Biochemist: The target is a SWIM-type domain-containing protein from Methanomicrobia, with this sequence: MSIFDDIEKDGLTPENEKRLALEFGARGKKAIETVRSGKIKKYKDFFVVQGSTGDYIVEEDFCTCNDYLYRLSVKGGVCYHSIAVRIANATGEYERVEEWYTDIISKDRKSVH

The starting minibinder is: SEKEELMRKIIKTGDKELMKRLFEMFGGDPEEFIKVALEEFKEGLRKAKSEEETKRIVNIFIEIHRIFAEYRRLLKALQ

In silico complex, binder last:
């Protein structure tokens, strides 16, 4: 049973936070902060994590952040944006947007990393 | 499979006509599309030899999702 199955059942309890930090280290801690800051949106096409300089597209392990694109894609593992999306999906703590994010990029000139 | 091979060709070339052909093969099924696309994009990123190639692959990822969304809107309009 994965930590995310337990989070779906019990939520982001102090015990589950400790397990995230043990399994993922600093990325796990950062993921928790990201969820609690309300930066996670689910569009029709994928999840998006709002960053300070632009948005990160997330789909399962795939993320448009530099950590994933240039390091984790080669050696394996998950970035903190993807961990945060897994937490949010398990808890339901995300904003649902009934639009396609790819439509928004072309119209609003949003920054996507 | 044929879908996987076509996806790999799309990632290599960025050919939009191949993207449209692929979506017809999926019949508008978003779960199967996501499953096949993700595995092939992850493999493409693992094999990428330069920052330029990585950025090109990300652009194709975005473009294929944009075309997929348009295809789904067309199918819904026919219902």
């Amino acid at each position: 049973m994965s930590i995310f199955d337990d989070i779906e059942k019990d939520g982001l309890t102090p015990e589950n936070e400790k397990r995230l930090a043990l399994e993922f280290g600093a990325r796990g801690k950062k993921a928790i902060e990201t969820v609690r800051s309300g930066k996670i949106k689910k569009y029709k096409d994928f999840f998006v994590v709002q960053g300070s300089t632009g948005d990160y597209i997330v789909e399962e392990d795939f993320c448009t952040c530099n950590d994933y694109l240039y390091r984790l894609s080669v050696k394996g593992g998950v970035c903190y944006h993807s961990i945060a999306v897994r937490i949010a999906n398990a808890t339901g703590e995300y904003e649902r947007v009934e639009e396609w994010y790819t439509d928004i990029i072309s119209k609003d000139r949003k920054s996507v990393h | 499979s044929e879908k996987e091979e076509l996806m790999r060709k799309i990632i290599k070339t960025g050919d939009k006509e191949l993207m449209k052909r692929l979506f017809e093969m999926f019949g508008g099924d978003p779960e199967e599309f996501i499953k096949v696309a993700l595995e092939e994009f992850k493999e493409g990123l693992r094999k990428a030899k330069s920052e330029e190639e990585t950025k090109r692959i990300v652009n194709i990822f975005i473009e294929i999702h944009r075309i997929f969304a348009e295809y789904r809107r067309l199918l819904k309009a026919l219902q």

All structures and binding effects here are computational predictions, with no experimental measurements behind them.

What does the binder replacement H65N do in the first trial?

Structural biologist: Binder His65, in helix 4, rests against target Phe46 and hydrogen-bonds to Glu59. The replacement is predicted to be harmless. Asn65 trades both partners for target Thr102, suggesting that histidine is dispensable here. With no advantage gained, the starting design stays.

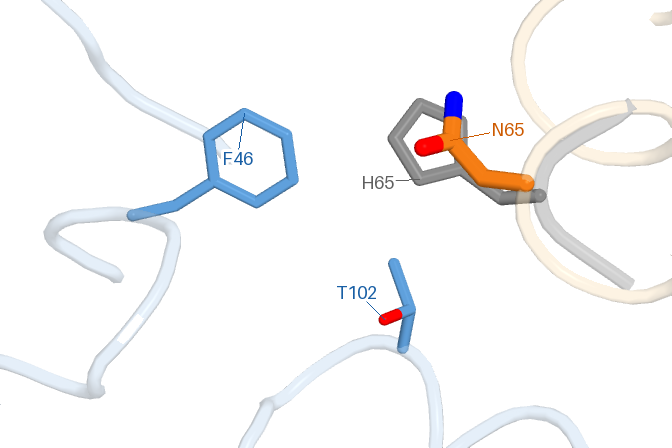
H65N near target Phe46 and Thr102, with the old binder overlaid on the new pose (old side chain gray, new orange, target residues blue). The close-ups each come from a single predicted structure, whose polar contacts are dashed; the discussion ignores those that don't recur across predictions.

Biochemist: What about F23I/R66K?

Structural biologist: Binder Phe23, in helix 2, has no lasting contact with the target, while Arg66, in helix 4, lies against target Thr102. The pair scores far above the start and becomes the best design so far. Ile23 also stays out of the interface, and Lys66 keeps target Thr102 while adding a hydrogen bond to Ser106. That bond may help, as might an effect of Ile23 on the binder's fold, but their contributions cannot be separated.

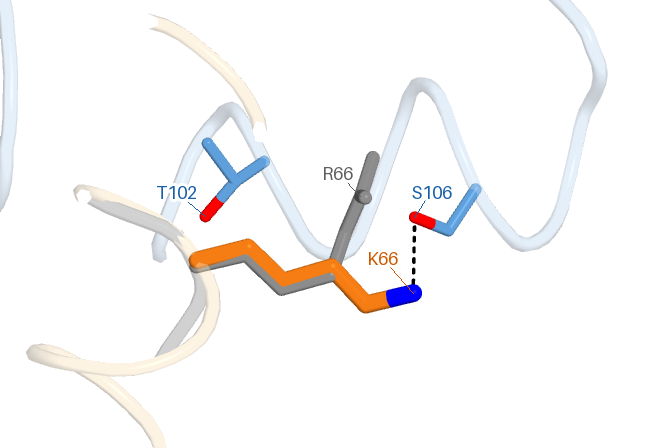
R66K with target Thr102 and Ser106.

Biochemist: How does K42Y/F61M fare on that background?

Structural biologist: Binder Lys42, in helix 3, forms a salt bridge with target Asp61. Binder Phe61, in helix 4, meets target Phe46, Glu59 and Phe62. The predicted effect is strongly negative. The variant cannot be placed reliably on the target, so its contacts are unknown. Losing a charge pair and aromatic packing together is a plausible cause.

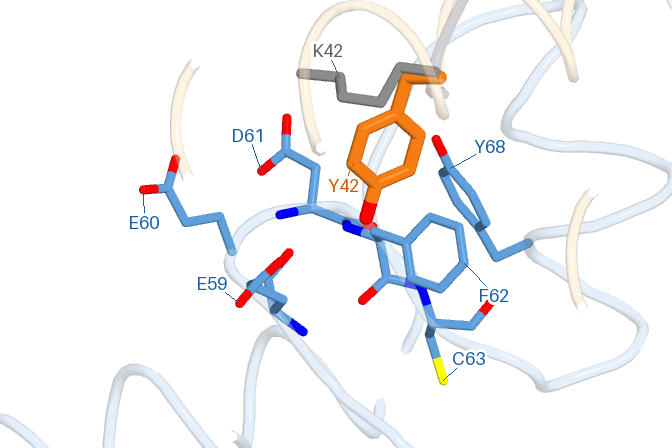
K42Y overlaid on the earlier design's pose, beside target Glu59, Glu60, Asp61, Phe62, Cys63 and Tyr68.

Biochemist: And R72L?

Structural biologist: Binder Arg72, in helix 4, leans on target Trp100. Leucine is predicted to be helpful and is carried forward. It only grazes Trp100. Elsewhere, binder Leu45 and Arg46 pick up target Tyr68 and Val74, respectively, and binder Lys42 loses its salt bridge. The binder may settle differently, but the local contact does not explain the gain.

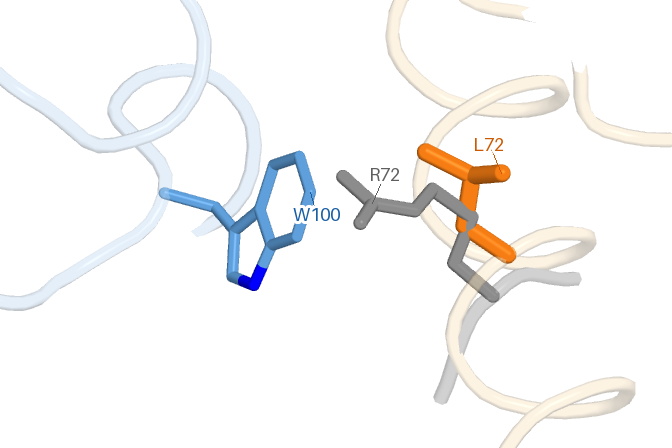
R72L beside target Trp100.

Biochemist: What happens with H65N/R73N?

Structural biologist: Binder His65 contacts target Phe46 and hydrogen-bonds to Glu59. Binder Arg73, further along helix 4, touches target Trp100 and forms a salt bridge with Asp103. This variant scores far below the best design so far. Asn65 retains only Phe46, and Asn73 hydrogen-bonds to Trp100 but loses the bridge. Since H65N alone is neutral in the starting design, the missing charge at 73 is the likelier cause, though the replacements may interact.

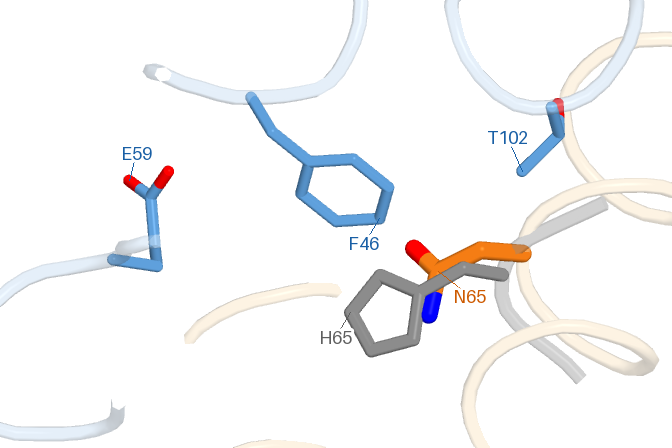
H65N with target Phe46, Glu59 and Thr102.

Biochemist: What does K66Y do?

Structural biologist: Binder Lys66 touches target Thr102 and hydrogen-bonds to Ser106. Tyrosine is predicted to be harmful. It lies against target Thr102 and Asp103 without the Ser106 bond, and some packing elsewhere disappears. A rigid, bulky ring may fit poorly beside this target helix.

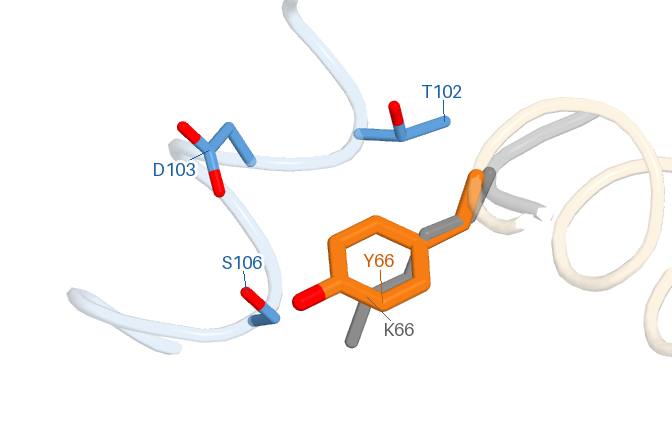
K66Y with target Thr102, Asp103 and Ser106.

Biochemist: How about T54S/R73P?

Structural biologist: Binder Thr54, early in helix 4, sits against target Leu69 and Tyr70, while binder Arg73 engages target Trp100 and Asp103. The predicted effect is negative. Ser54 keeps only Tyr70, and Pro73 has no persistent partner. Serine lacks threonine's methyl group, and proline removes a charge and can distort a helix, so either could contribute.

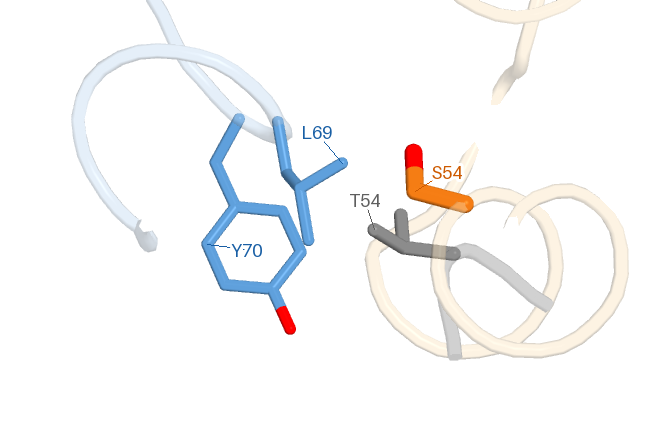
T54S beside target Leu69 and Tyr70.

Biochemist: What comes of I34K/R73K?

Structural biologist: Binder Ile34, in helix 3, touches target Glu59, and binder Arg73 again has target Trp100 and Asp103 as partners. The variant scores above the best design so far and takes its place. Lys34 forms a salt bridge with Glu59, Lys73 preserves arginine's interactions, and binder Lys42 regains its bridge to target Asp61. Better charge matching with the acidic target loop is a reasonable explanation, although neither replacement is tested alone.

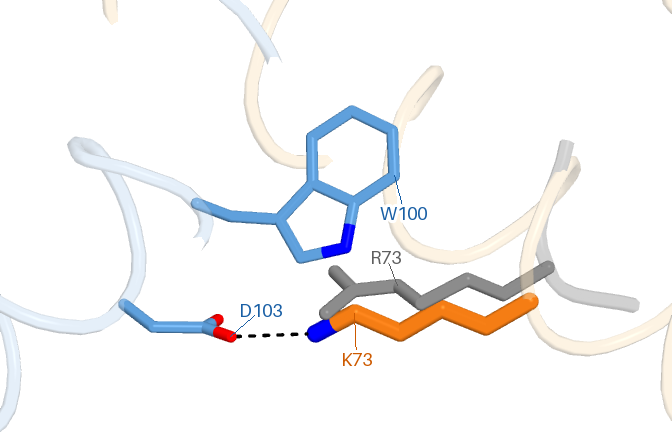
R73K with target Trp100 and Asp103.

Biochemist: From there, what does L38K/I62V do?

Structural biologist: Binder Leu38, in helix 3, nestles against target Glu60 and Phe62, and binder Ile62, in helix 4, against target Ile57. The pair is predicted to be harmful. Lys38 gains a salt bridge to Glu60 but leaves Phe62, while Val62 only brushes target Ile57, Thr102 and Ile105. Binder Lys42 also loses its bridge. The new charge pair apparently cannot make up for these losses.

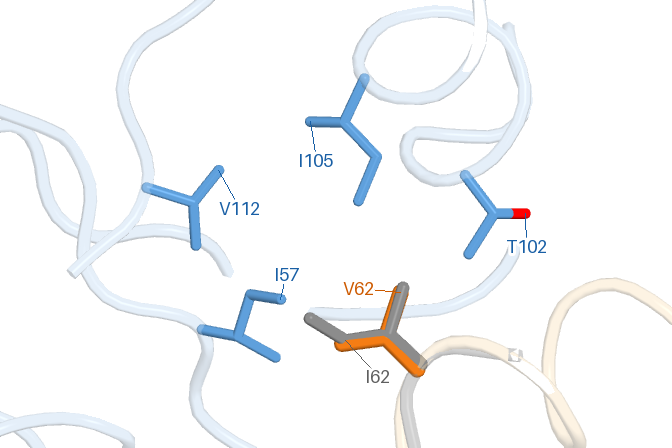
I62V among target Ile57, Thr102, Ile105 and Val112.

Biochemist: And L45S/K66S?

Structural biologist: Binder Leu45, in helix 3, contacts target Phe62 and Leu69. Binder Lys66 touches target Thr102 and now forms a salt bridge with Asp103. The predicted effect is neutral, so neither replacement is kept. Ser45 makes only glancing contacts, and Ser66 retains Thr102 without the bridge. The contacts do not explain why this costs so little.

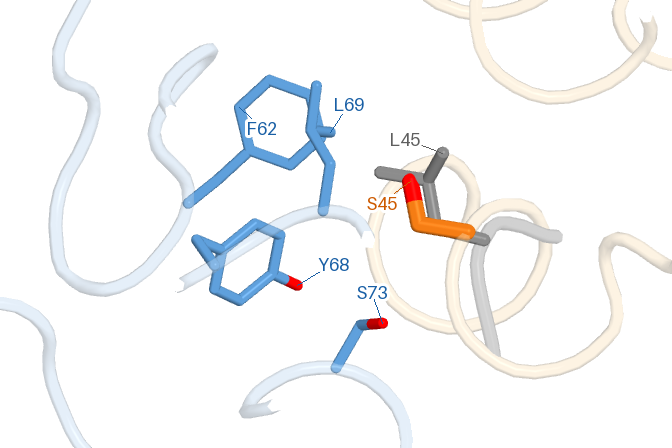
L45S near target Phe62, Tyr68, Leu69 and Ser73.

Biochemist: What is the prediction for K34R/T54W?

Structural biologist: Binder Lys34 pairs with target Glu59, and binder Thr54 meets target Leu69 and Tyr70. This trial scores below the best design so far. Arg34 loses the salt bridge and merely skims target Asp45 and Glu59, while Trp54 keeps threonine's partners. Either the lost bridge or tryptophan's bulk could be responsible.

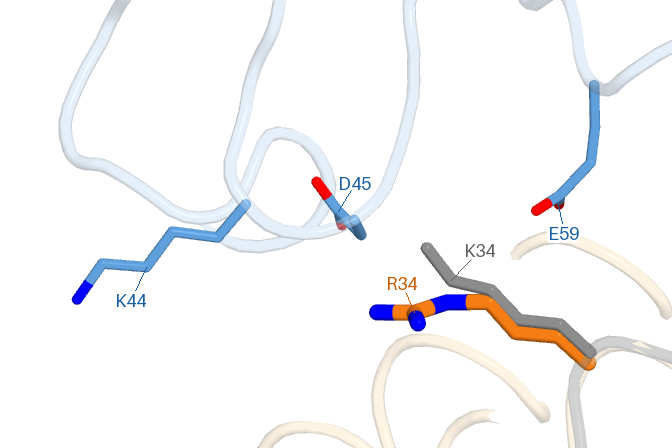
K34R with target Lys44, Asp45 and Glu59.

Biochemist: How does L38M/E70A compare?

Structural biologist: Binder Leu38 contacts target Glu60 and Phe62, and binder Glu70, in helix 4, sits near the similarly charged target Asp103. The predicted effect is negative. Met38 keeps leucine's partners and adds target Glu59, while Ala70 makes no stable contact. Binder Lys66 exchanges its bridge to target Asp103 for a hydrogen bond to Ser106. Removing a repulsion would ordinarily help, so the contacts offer no clear explanation, though position 38 may prefer leucine's shape.

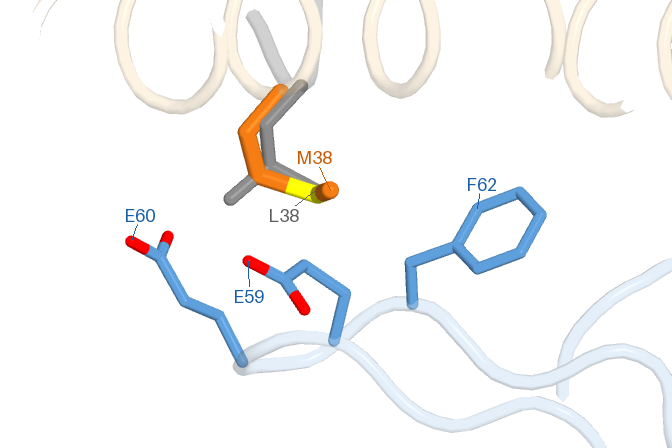
L38M beside target Glu59, Glu60 and Phe62.

Biochemist: What about L72M?

Structural biologist: Binder Leu72 rests on target Trp100 in the best design so far. Methionine is predicted to be harmless, and leucine stays. Met72 meets the same ring, suggesting that either nonpolar side chain can cover it.

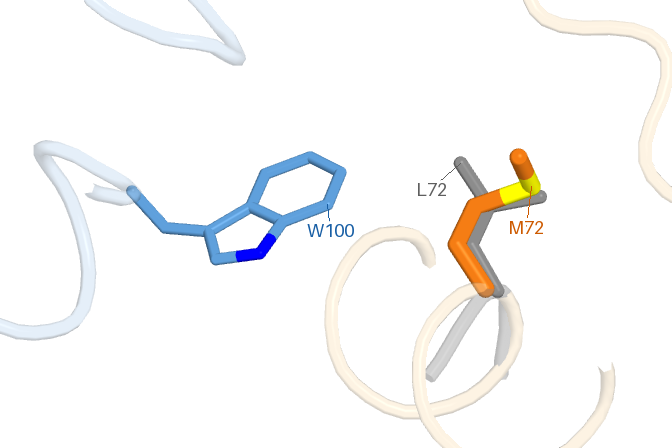
L72M beside target Trp100.

Biochemist: What happens with L45D/I62Y?

Structural biologist: Binder Leu45 lies against target Phe62 and Leu69, and binder Ile62 against target Ile57. Together the replacements are predicted to be very harmful. No dependable binding arrangement emerges, so there are no new contacts to interpret. Aspartate may put a charge against a nonpolar patch, and tyrosine may be too large for the space beside Ile57.

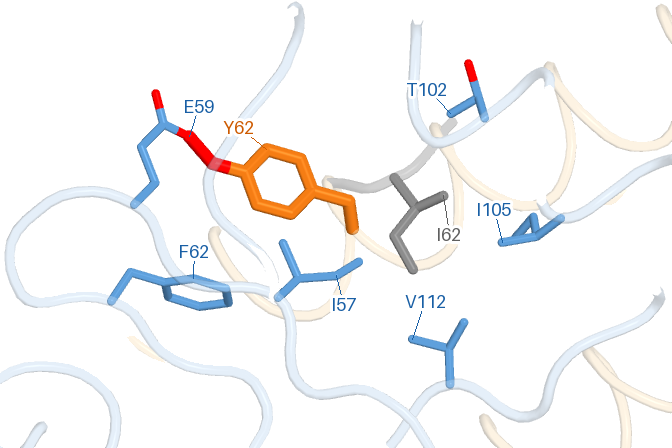
I62Y with target Ile57, Glu59, Phe62, Thr102, Ile105 and Val112.

Biochemist: And K34R by itself?

Structural biologist: Binder Lys34 has its salt bridge to target Glu59. The variant scores about level with the best design so far, which is retained. Arg34 instead hydrogen-bonds to the backbone of target Lys44, perhaps compensating for the bridge. This points to tryptophan, alone or in combination, as the liability in K34R/T54W.

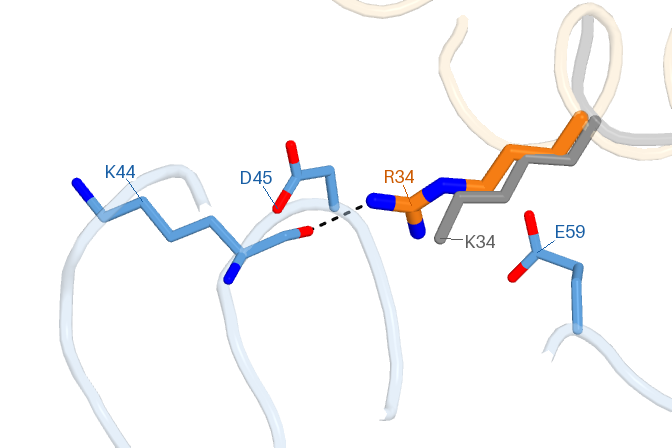
K34R near target Lys44, Asp45 and Glu59.

Biochemist: What does H65R/K66L do?

Structural biologist: Binder His65 touches target Phe46, while binder Lys66 contacts target Thr102 and pairs with Asp103. The predicted effect is neutral, and the pair is not carried forward. Arg65 keeps target Phe46, adding a salt bridge to Glu59 and a hydrogen bond to the Asp45 backbone. Leu66 retains only Thr102. Gains and losses may cancel, or these polar contacts may matter little.

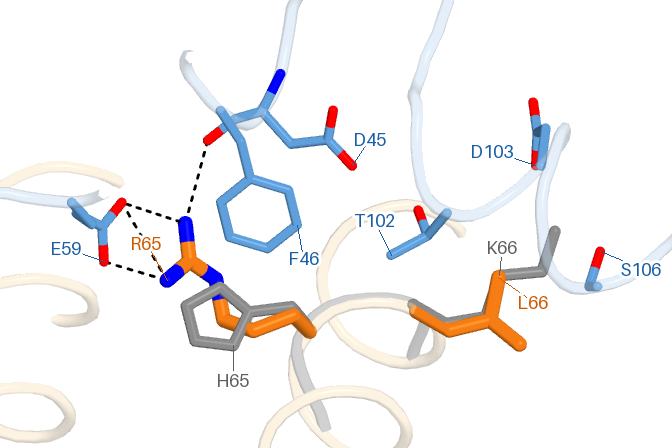
H65R/K66L with target Asp45, Phe46, Glu59, Thr102, Asp103 and Ser106.

Biochemist: How does F61V/H65I fare?

Structural biologist: Binder Phe61 sits against target Phe46 and Phe62, and binder His65 shares the Phe46 ring. The variant scores far below the best design so far. Its placement is too uncertain to assign contacts. Swapping both rings for beta-branched side chains probably undoes the aromatic packing and may also weaken helix 4.

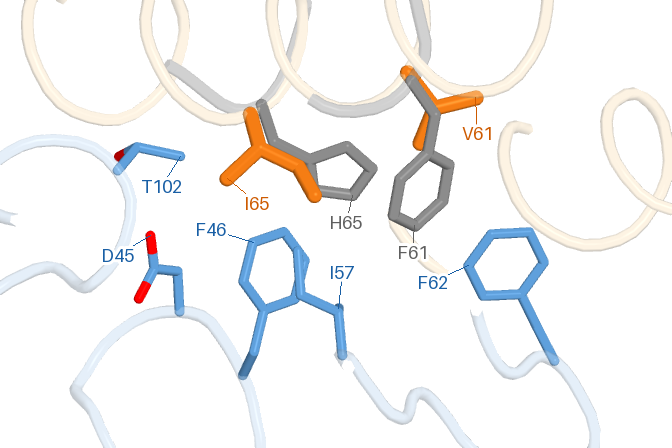
F61V/H65I overlaid on the earlier design's pose, with target Asp45, Phe46, Ile57, Phe62 and Thr102.

Biochemist: Which design is best overall?

Structural biologist: The one carrying F23I/I34K/R66K/R72L/K73 in place of arginine, from the trials F23I/R66K, R72L and I34K/R73K. It scores far above the start and has a confidently predicted interface. Its sequence is: SEKEELMRKIIKTGDKELMKRLIEMFGGDPEEFKKVALEEFKEGLRKAKSEEETKRIVNIFIEIHKIFAEYLKLLKALQ

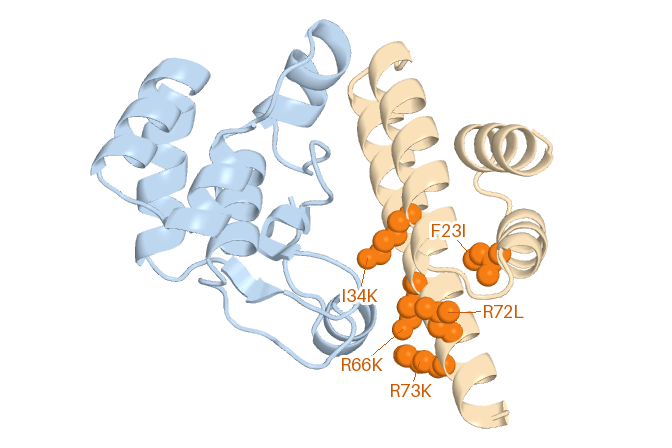
The whole final complex, with the target pale blue, the binder pale orange and side chains that differ from the start as orange spheres.

Biochemist: What does this target want from a binder?

Structural biologist: The predictions favor a nonpolar center on binder helices 3 and 4. Binder Phe61 supplies a ring for target Phe46 and Phe62, while binder Leu38, Val58 and Ile62 supply aliphatic side chains for target Phe62, Leu69 and Ile57, respectively. The binder's compact Thr54 fits target Leu69 and Tyr70, and its Ala69, with leucine or methionine at 72, covers target Trp100.

Around that center, they favor positive charges facing the target's acids: lysines at binder positions 34, 42 and 73 pair with target Glu59, Asp61 and Asp103, and arginine is also acceptable at 34 and 73. Binder positions 65 and 66 are more permissive, accepting asparagine or arginine at 65 and serine or leucine at 66 in some combinations.

The predictions argue against large aromatics at binder positions 54 and 66. With less certainty, because the evidence comes from paired replacements, they also disfavor replacing binder Leu38 or Phe61, resizing Ile62, placing an acid at 45, or removing the positive charge at 42 or 73.